Refining a minibinder against a MarR family regulator

A lone phenylalanine sits among leucines and methionines at a mostly helical site on the target, a MarR family transcriptional regulator from Hyphomicrobiales. The binder has 76 residues, and each variant is compared with the baseline, the best design so far. All structures and binding outcomes here are computational estimates, and none has been measured.

Target sequence: MRALSTRLAVQLRLDLTLHSILNVHMRDETPGSRLRQFGMMAVLIELAANGTPLTVSAVTTMTGMTRGAAELILESLEERGLIRHHWTRNSIGRGKARTYEFTV

Starting binder: MTEEEAIEYLVEILQDKFGDEFKNPGEMLRLIFRYARKSEKAKKLLLLYAEDYVEKNPSEENKKKYEEFKKLLEEN

Structure prediction before any mutation:
């Protein structure tokens, strides 16, 4: 992995996010919702750069937002096709956690 | 205007877009601001929000803050 390649991946993801937000209008979507969706992609990219698994808990720890607020935004990004999730077992084995990944 | 002052400005003008469930959007707005300095599309998006705020809340103080923010954002 090269520093230039990593920088290009970040640029691509944010540009695709802006393209999707500006060109695909979801019903009942507000300008504030679009700003939050763009910001959430930036948060996920920062977490990934730090090697942190992309989970709701990681987002809430970094941003201080509620879990409910974070989940709504992440669902919107999934609807746009910018991320998807899979279920992973936690290391304790007591449950499943939704872990996100970028689609690009 | 410093970067920290720009982030405080963004929080002030946009905090109602985040609602009560997002008590301090500062970290998210910092990341958006830093990207916007590198991307003309993101820059235009941020300026649209700032312009809307000034249009809805006209005052000499708000116009001055907008112009200072725009100048900082367009530098580099």
């Amino acid at each position: 992995m090269r520093a230039l390649s990593t920088r290009l991946a970040v640029q691509l993801r944010l540009d695709l996010t802006l393209h999707s937000i500006l060109n695909v209008h979801m019903r009942d979507e507000t300008p504030g919702s679009r700003l939050r969706q763009f910001g959430m992609m930036a948060v996920l990219i920062e977490l990934a750069a730090n090697g942190t698994p992309l989970t709701v808990s990681a987002v809430t720890t970094m941003t201080g937002m509620t879990r409910g607020a974070a989940e709504l935004i992440l669902e919107s990004l999934e609807e746009r096709g910018l991320i998807r999730h899979h279920w992973t077992r936690n290391s304790i084995g007591r449950g499943k956690a939704r872990t996100y990944e970028f689609t690009v | 205007m410093t970067e920290e002052e720009a982030i405080e400005y963004l929080v002030e003008i946009l905090q109602d877009k985040f609602g009560d469930e997002f008590k301090n959007p500062g970290e998210m707005l910092r990341l958006i601001f830093r990207y916007a300095r590198k991307s003309e599309k993101a820059k235009k998006l941020l300026l649209l929000y700032a312009e809307d705020y000034v249009e809805k809340n006209p005052s000499e103080e708000n116009k001055k803050k907008y112009e200072e923010f725009k100048k900082l954002l367009e530098e580099n």

At the start, the binder's first helix lies against the target's Gly32, Leu35 and Arg36, and the loop after it touches the target's Met65. The second helix covers the target's Phe38 and nearby residues, while the third reaches the target's Pro31 and Leu35.

Introducing Lys41 to Gln into the binder's third helix lowers its predicted affinity. The lysine only grazes the target's Leu18, and the variant has no reliable modelled pose. So faint a contact does not explain the loss.

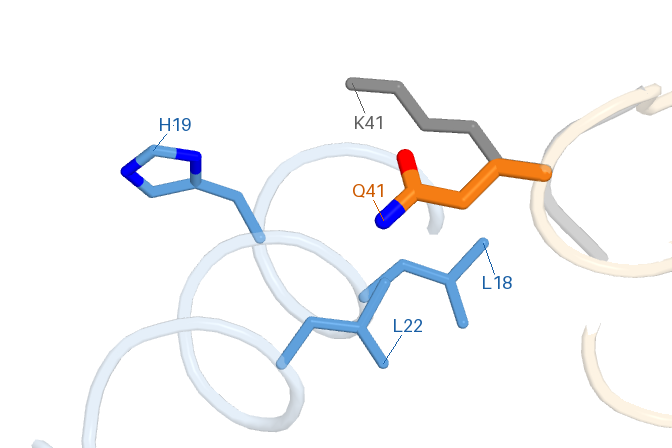
Lys41 to Gln, overlaid on the baseline pose near the target's Leu18, His19 and Leu22, with the old side chain gray, the new one orange and target residues blue. These views use one predicted model apiece and draw its polar contacts as dashes; only those that persist from model to model count as bonds in the text.

Incorporating Tyr35 to Phe in the binder's second helix is expected to reduce affinity. The tyrosine rests on the target's Leu14, while the variant cannot be placed with confidence. Only a hydroxyl is removed, so it may matter here, although it forms no identified hydrogen bond to the target.

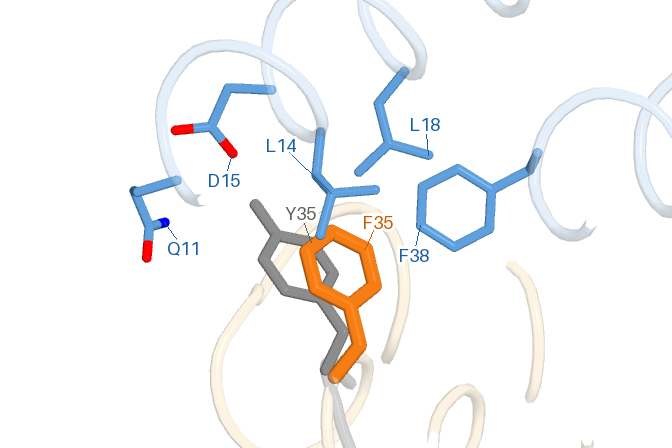
Tyr35 to Phe, overlaid on the baseline pose near the target's Gln11, Leu14 and Phe38.

Against the baseline, the Glu21 to Asp variant loses on predicted affinity. This first-helix glutamate brushes the target's Met65, Thr66 and Ala69, and the variant's binding mode is uncertain. Aspartate keeps the charge but is one carbon shorter, which suggests that reach matters.

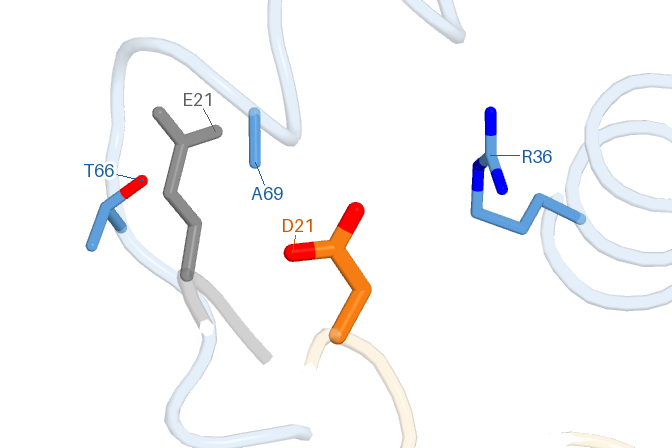
Glu21 to Asp, overlaid on the baseline pose near the target's Arg36, Thr66 and Ala69.

As a result of Leu14 to Met in the binder's first helix, a great deal of predicted affinity is gained. Both side chains lie against the target's Leu35, and the differences appear elsewhere. The binder's Ile32 now meets Leu35 too, and its Lys41 settles on the target's Leu18 and forms a salt bridge with the target's Asp15. The binder's Lys17 loses its contacts with the target's Gly32 and Arg36, and its Phe18 leaves Leu35. Flexible, unbranched methionine may let the helices seat differently. This variant becomes the baseline.

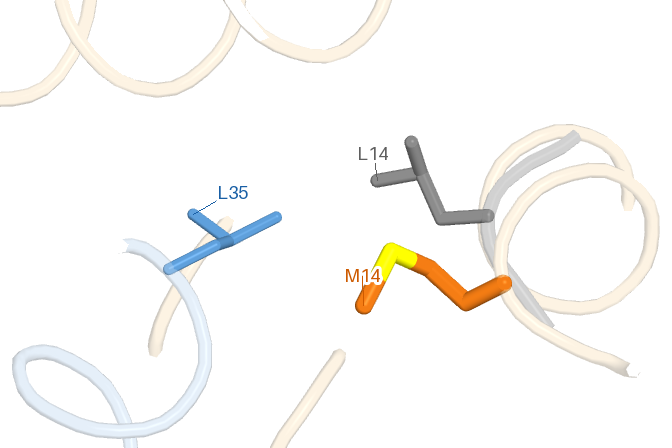
Leu14 to Met in the binder, beside the target's Leu35.

Applied to this binder, Leu31 to Ile is predicted to be highly detrimental to binding. From the second helix, the leucine fits against the target's Ala42, Val43 and Glu46, but no dependable pose emerges with isoleucine. The two are the same size, so shape is the likely issue.

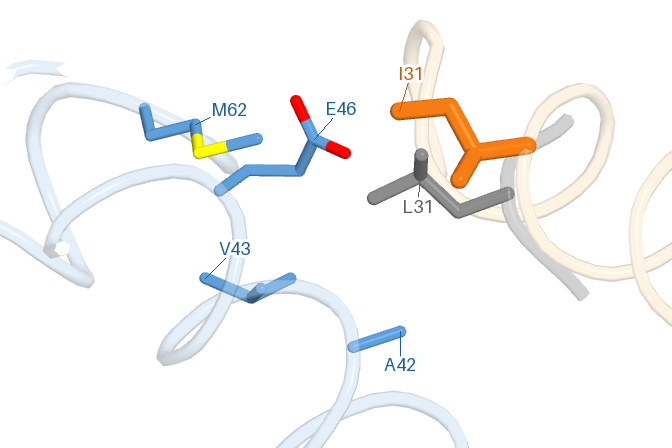
Leu31 to Ile, overlaid on the baseline pose near the target's Ala42, Val43 and Glu46.

Relative to the baseline, Phe22 to Ser in the binder's loop makes the modelled interaction much weaker. The ring leans on the target's Met65, whereas the serine variant finds no convincing placement. Serine is probably too short to cover the methionine.

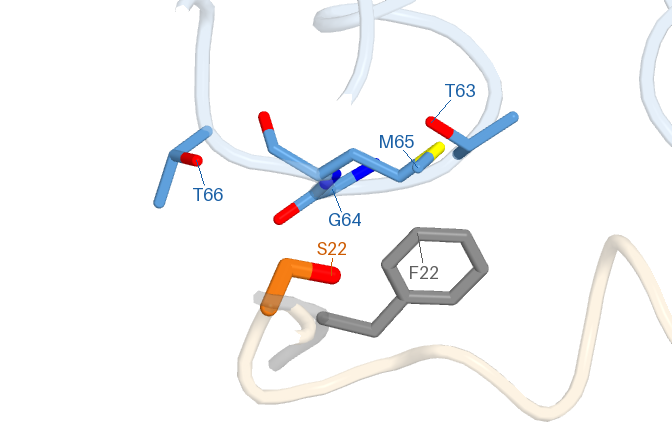
Phe22 to Ser, beside the target's Thr63, Gly64, Met65 and Thr66.

Introducing Phe22 to Val sharply lowers predicted affinity. Again, a model with contact to the target's Met65 gives way to an uncertain one. Valine is nonpolar but short, so hydrophobic character alone seems insufficient.

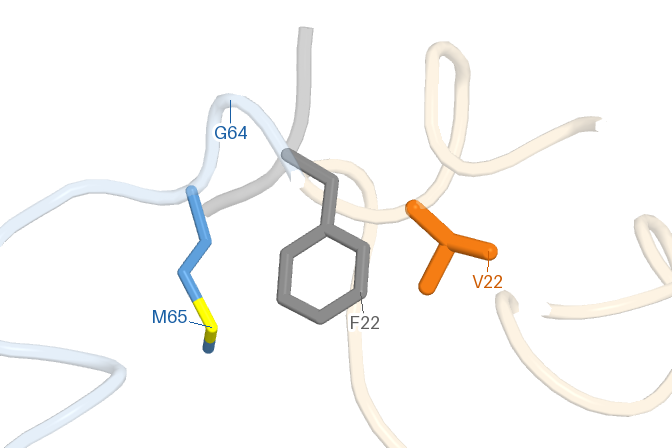
Phe22 to Val, overlaid on the baseline pose near the target's Gly64 and Met65.

Incorporating Leu31 to Met is expected to reduce affinity greatly. No trustworthy pose replaces the leucine's fit against the target's Ala42, Val43 and Glu46. Taken with isoleucine, this suggests that the patch prefers leucine's particular forked shape.

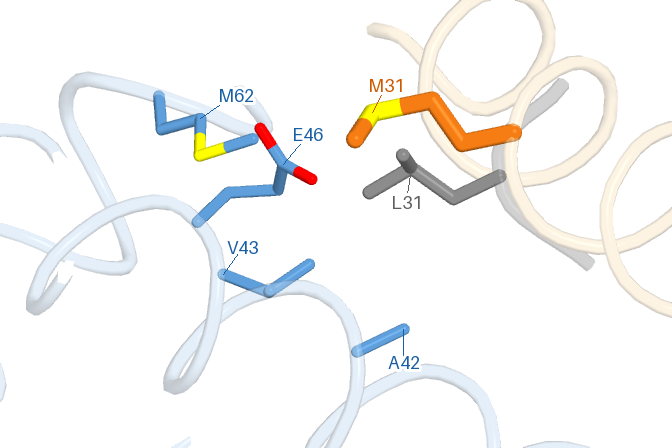
Leu31 to Met, overlaid on the baseline pose near the target's Ala42, Val43 and Glu46.

Against the baseline, the Lys41 to Ile variant loses heavily on predicted affinity. Here the lysine lies along the target's Leu18 and Leu22 and pairs with its Asp15, while the variant's pose is unresolved. A branched, wholly nonpolar side chain may suit this partly polar spot poorly.

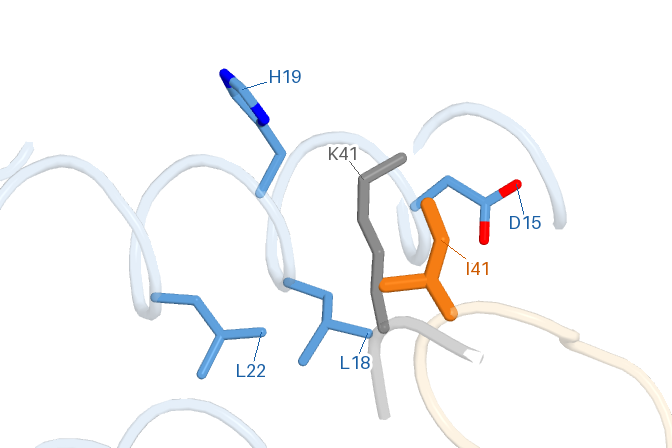
Lys41 to Ile, beside the target's Asp15, Leu18, His19 and Leu22.

As a result of Tyr49 to Phe in the binder's third helix, predicted affinity rises substantially. The ring keeps its contacts with the target's Gly32 and Leu35 and gives up Pro31. Elsewhere, the binder's Glu21 gains a salt bridge with the target's Arg36, its Phe22 reaches the target's Thr63, and its Tyr35 loses touch with the target's Phe38. Shedding the hydroxyl plausibly lets the ring sit more comfortably on a nonpolar surface. The new baseline carries Met14 and Phe49.

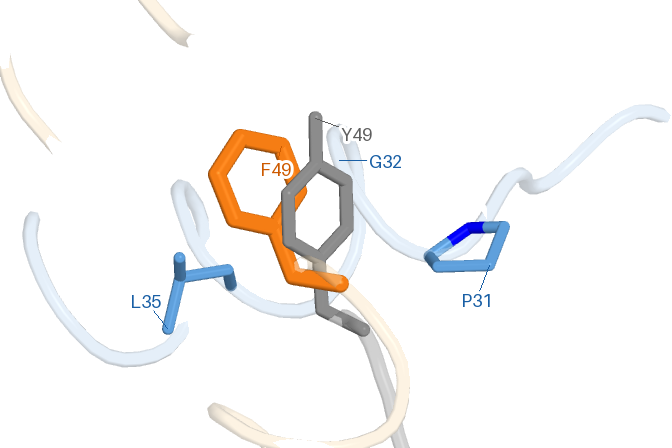
Tyr49 to Phe, beside the target's Pro31, Gly32 and Leu35.

Applied to this binder, Leu45 to Ala is predicted to be roughly neutral for binding. This third-helix leucine nestles against the target's Ile21, Arg34, Leu35 and Phe38. Alanine only skims the target's Leu18, Ile21, Leu22 and Leu35, and the binder's Met14 loses its contact with Leu35. The thinner contacts do not explain the tie, but bulk seems dispensable here. The baseline keeps leucine.

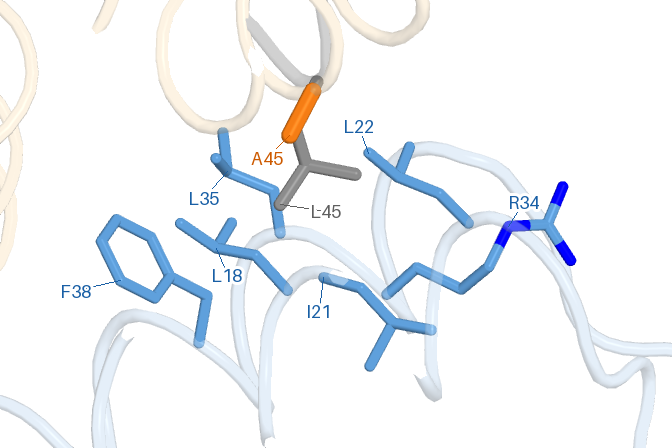
Leu45 to Ala, among the target's Ile21, Arg34, Leu35 and Phe38.

Relative to the baseline, Phe49 to Leu makes the modelled interaction far weaker. The ring covers the target's Gly32 and Leu35, and the leucine variant cannot be positioned reliably. Glycine leaves its backbone exposed, and a flat ring probably covers that surface better than leucine can.

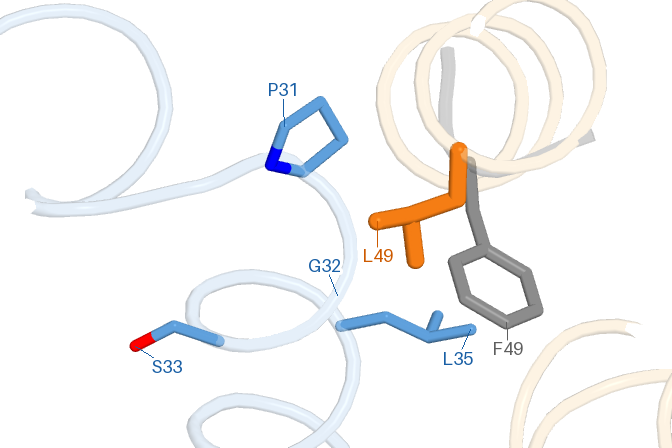
Phe49 to Leu, overlaid on the baseline pose near the target's Pro31, Gly32 and Leu35.

Introducing Lys41 to Gln into the current baseline keeps its predicted affinity about level. Glutamine retains the contacts with the target's Leu18 and Leu22, though the salt bridge to Asp15 goes and the binder's Leu45 slips off the target's Ile21. The charge pair appears to add little. The same substitution hurt the starting design, so its effect seems to depend on the rest of the binder. Lysine stays.

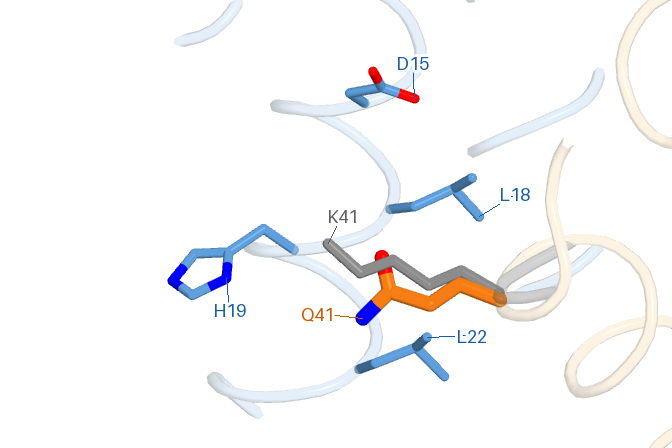
Lys41 to Gln, beside the target's Asp15, Leu18, His19 and Leu22.

Incorporating Phe22 to Gln is expected to boost affinity. The ring touches the target's Arg36, Thr63 and Met65, whereas glutamine keeps Met65 and forms a hydrogen bond to the backbone of Thr63. The binder's Met28 gains contacts with Arg36 and Met65, and its Phe18 with the target's Gly32. Unlike serine and valine, tried on an earlier baseline, glutamine may be long enough to lie on the methionine while its amide binds the backbone. Gln22 joins the baseline.

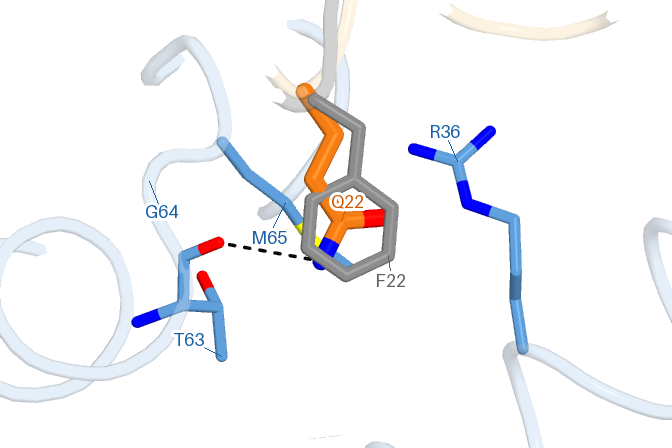
Phe22 to Gln, beside the target's Arg36, Thr63, Gly64 and Met65.

Against the baseline, the Leu45 to Gly variant loses by a wide margin on predicted affinity. The leucine sits against the target's Ile21, Arg34, Leu35 and Phe38, but glycine yields no credible pose. Since alanine was tolerated earlier, the cause may be glycine's tendency to loosen a helix, or the loss of the last side-chain carbon.

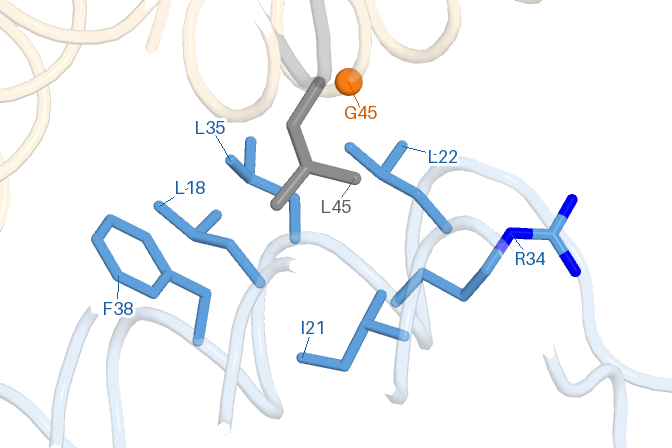
Leu45 to Gly, overlaid on the baseline pose near the target's Ile21, Arg34, Leu35 and Phe38.

As a result of Lys41 to Gln, now alongside the binder's Gln22, predicted affinity is neither appreciably gained nor lost. Both side chains rest on the target's Leu18 and Leu22, and lysine has no salt bridge to lose in this baseline. Their unbranched stems seem to do the same job, and the baseline stands.

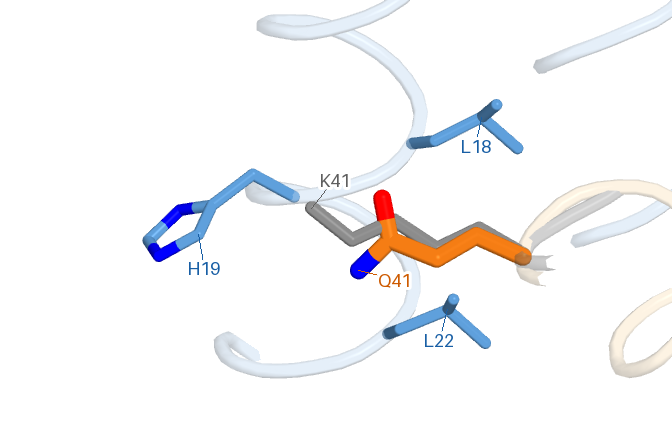
Lys41 to Gln, beside the target's Leu18, His19 and Leu22.

The best design overall carries Leu14 to Met, Phe22 to Gln and Tyr49 to Phe. It is predicted to bind far better than the start, with a confidently modelled interface.

Final binder: MTEEEAIEYLVEIMQDKFGDEQKNPGEMLRLIFRYARKSEKAKKLLLLFAEDYVEKNPSEENKKKYEEFKKLLEEN

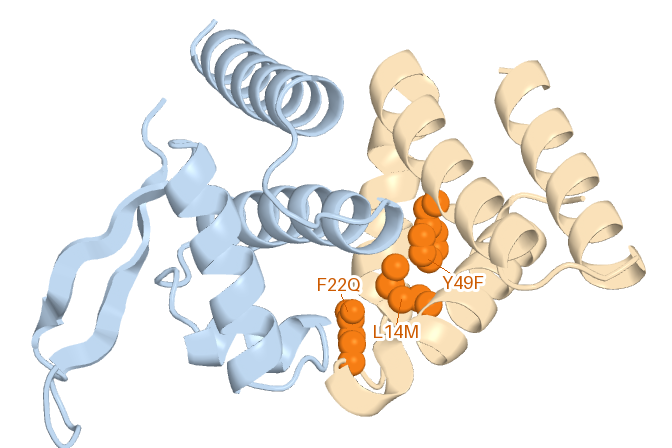
The final complex, with the target pale blue, the binder pale orange and side chains that differ from the start as orange spheres.

The predictions favor a binder that surrounds the target's Leu35 and Phe38 with nonpolar side chains. On the binder, that means flexible methionine at 14, a phenylalanine ring at 49, and leucine or alanine at 45, with Ile32 also in contact. They favor leucine at binder position 31 against the target's Ala42 and Val43, and tyrosine at 35 against the target's Leu14.

Toward the edges, they favor long polar side chains: binder Glu21 for the target's Arg36, Gln22 for its Thr63 backbone and Met65, and Lys41 for its Leu18 and Leu22, where glutamine does about as well in the improved designs. The binder substitutions they disfavor are aspartate at 21, serine or valine at 22, isoleucine or methionine at 31, phenylalanine at 35, isoleucine at 41, glycine at 45 and leucine at 49.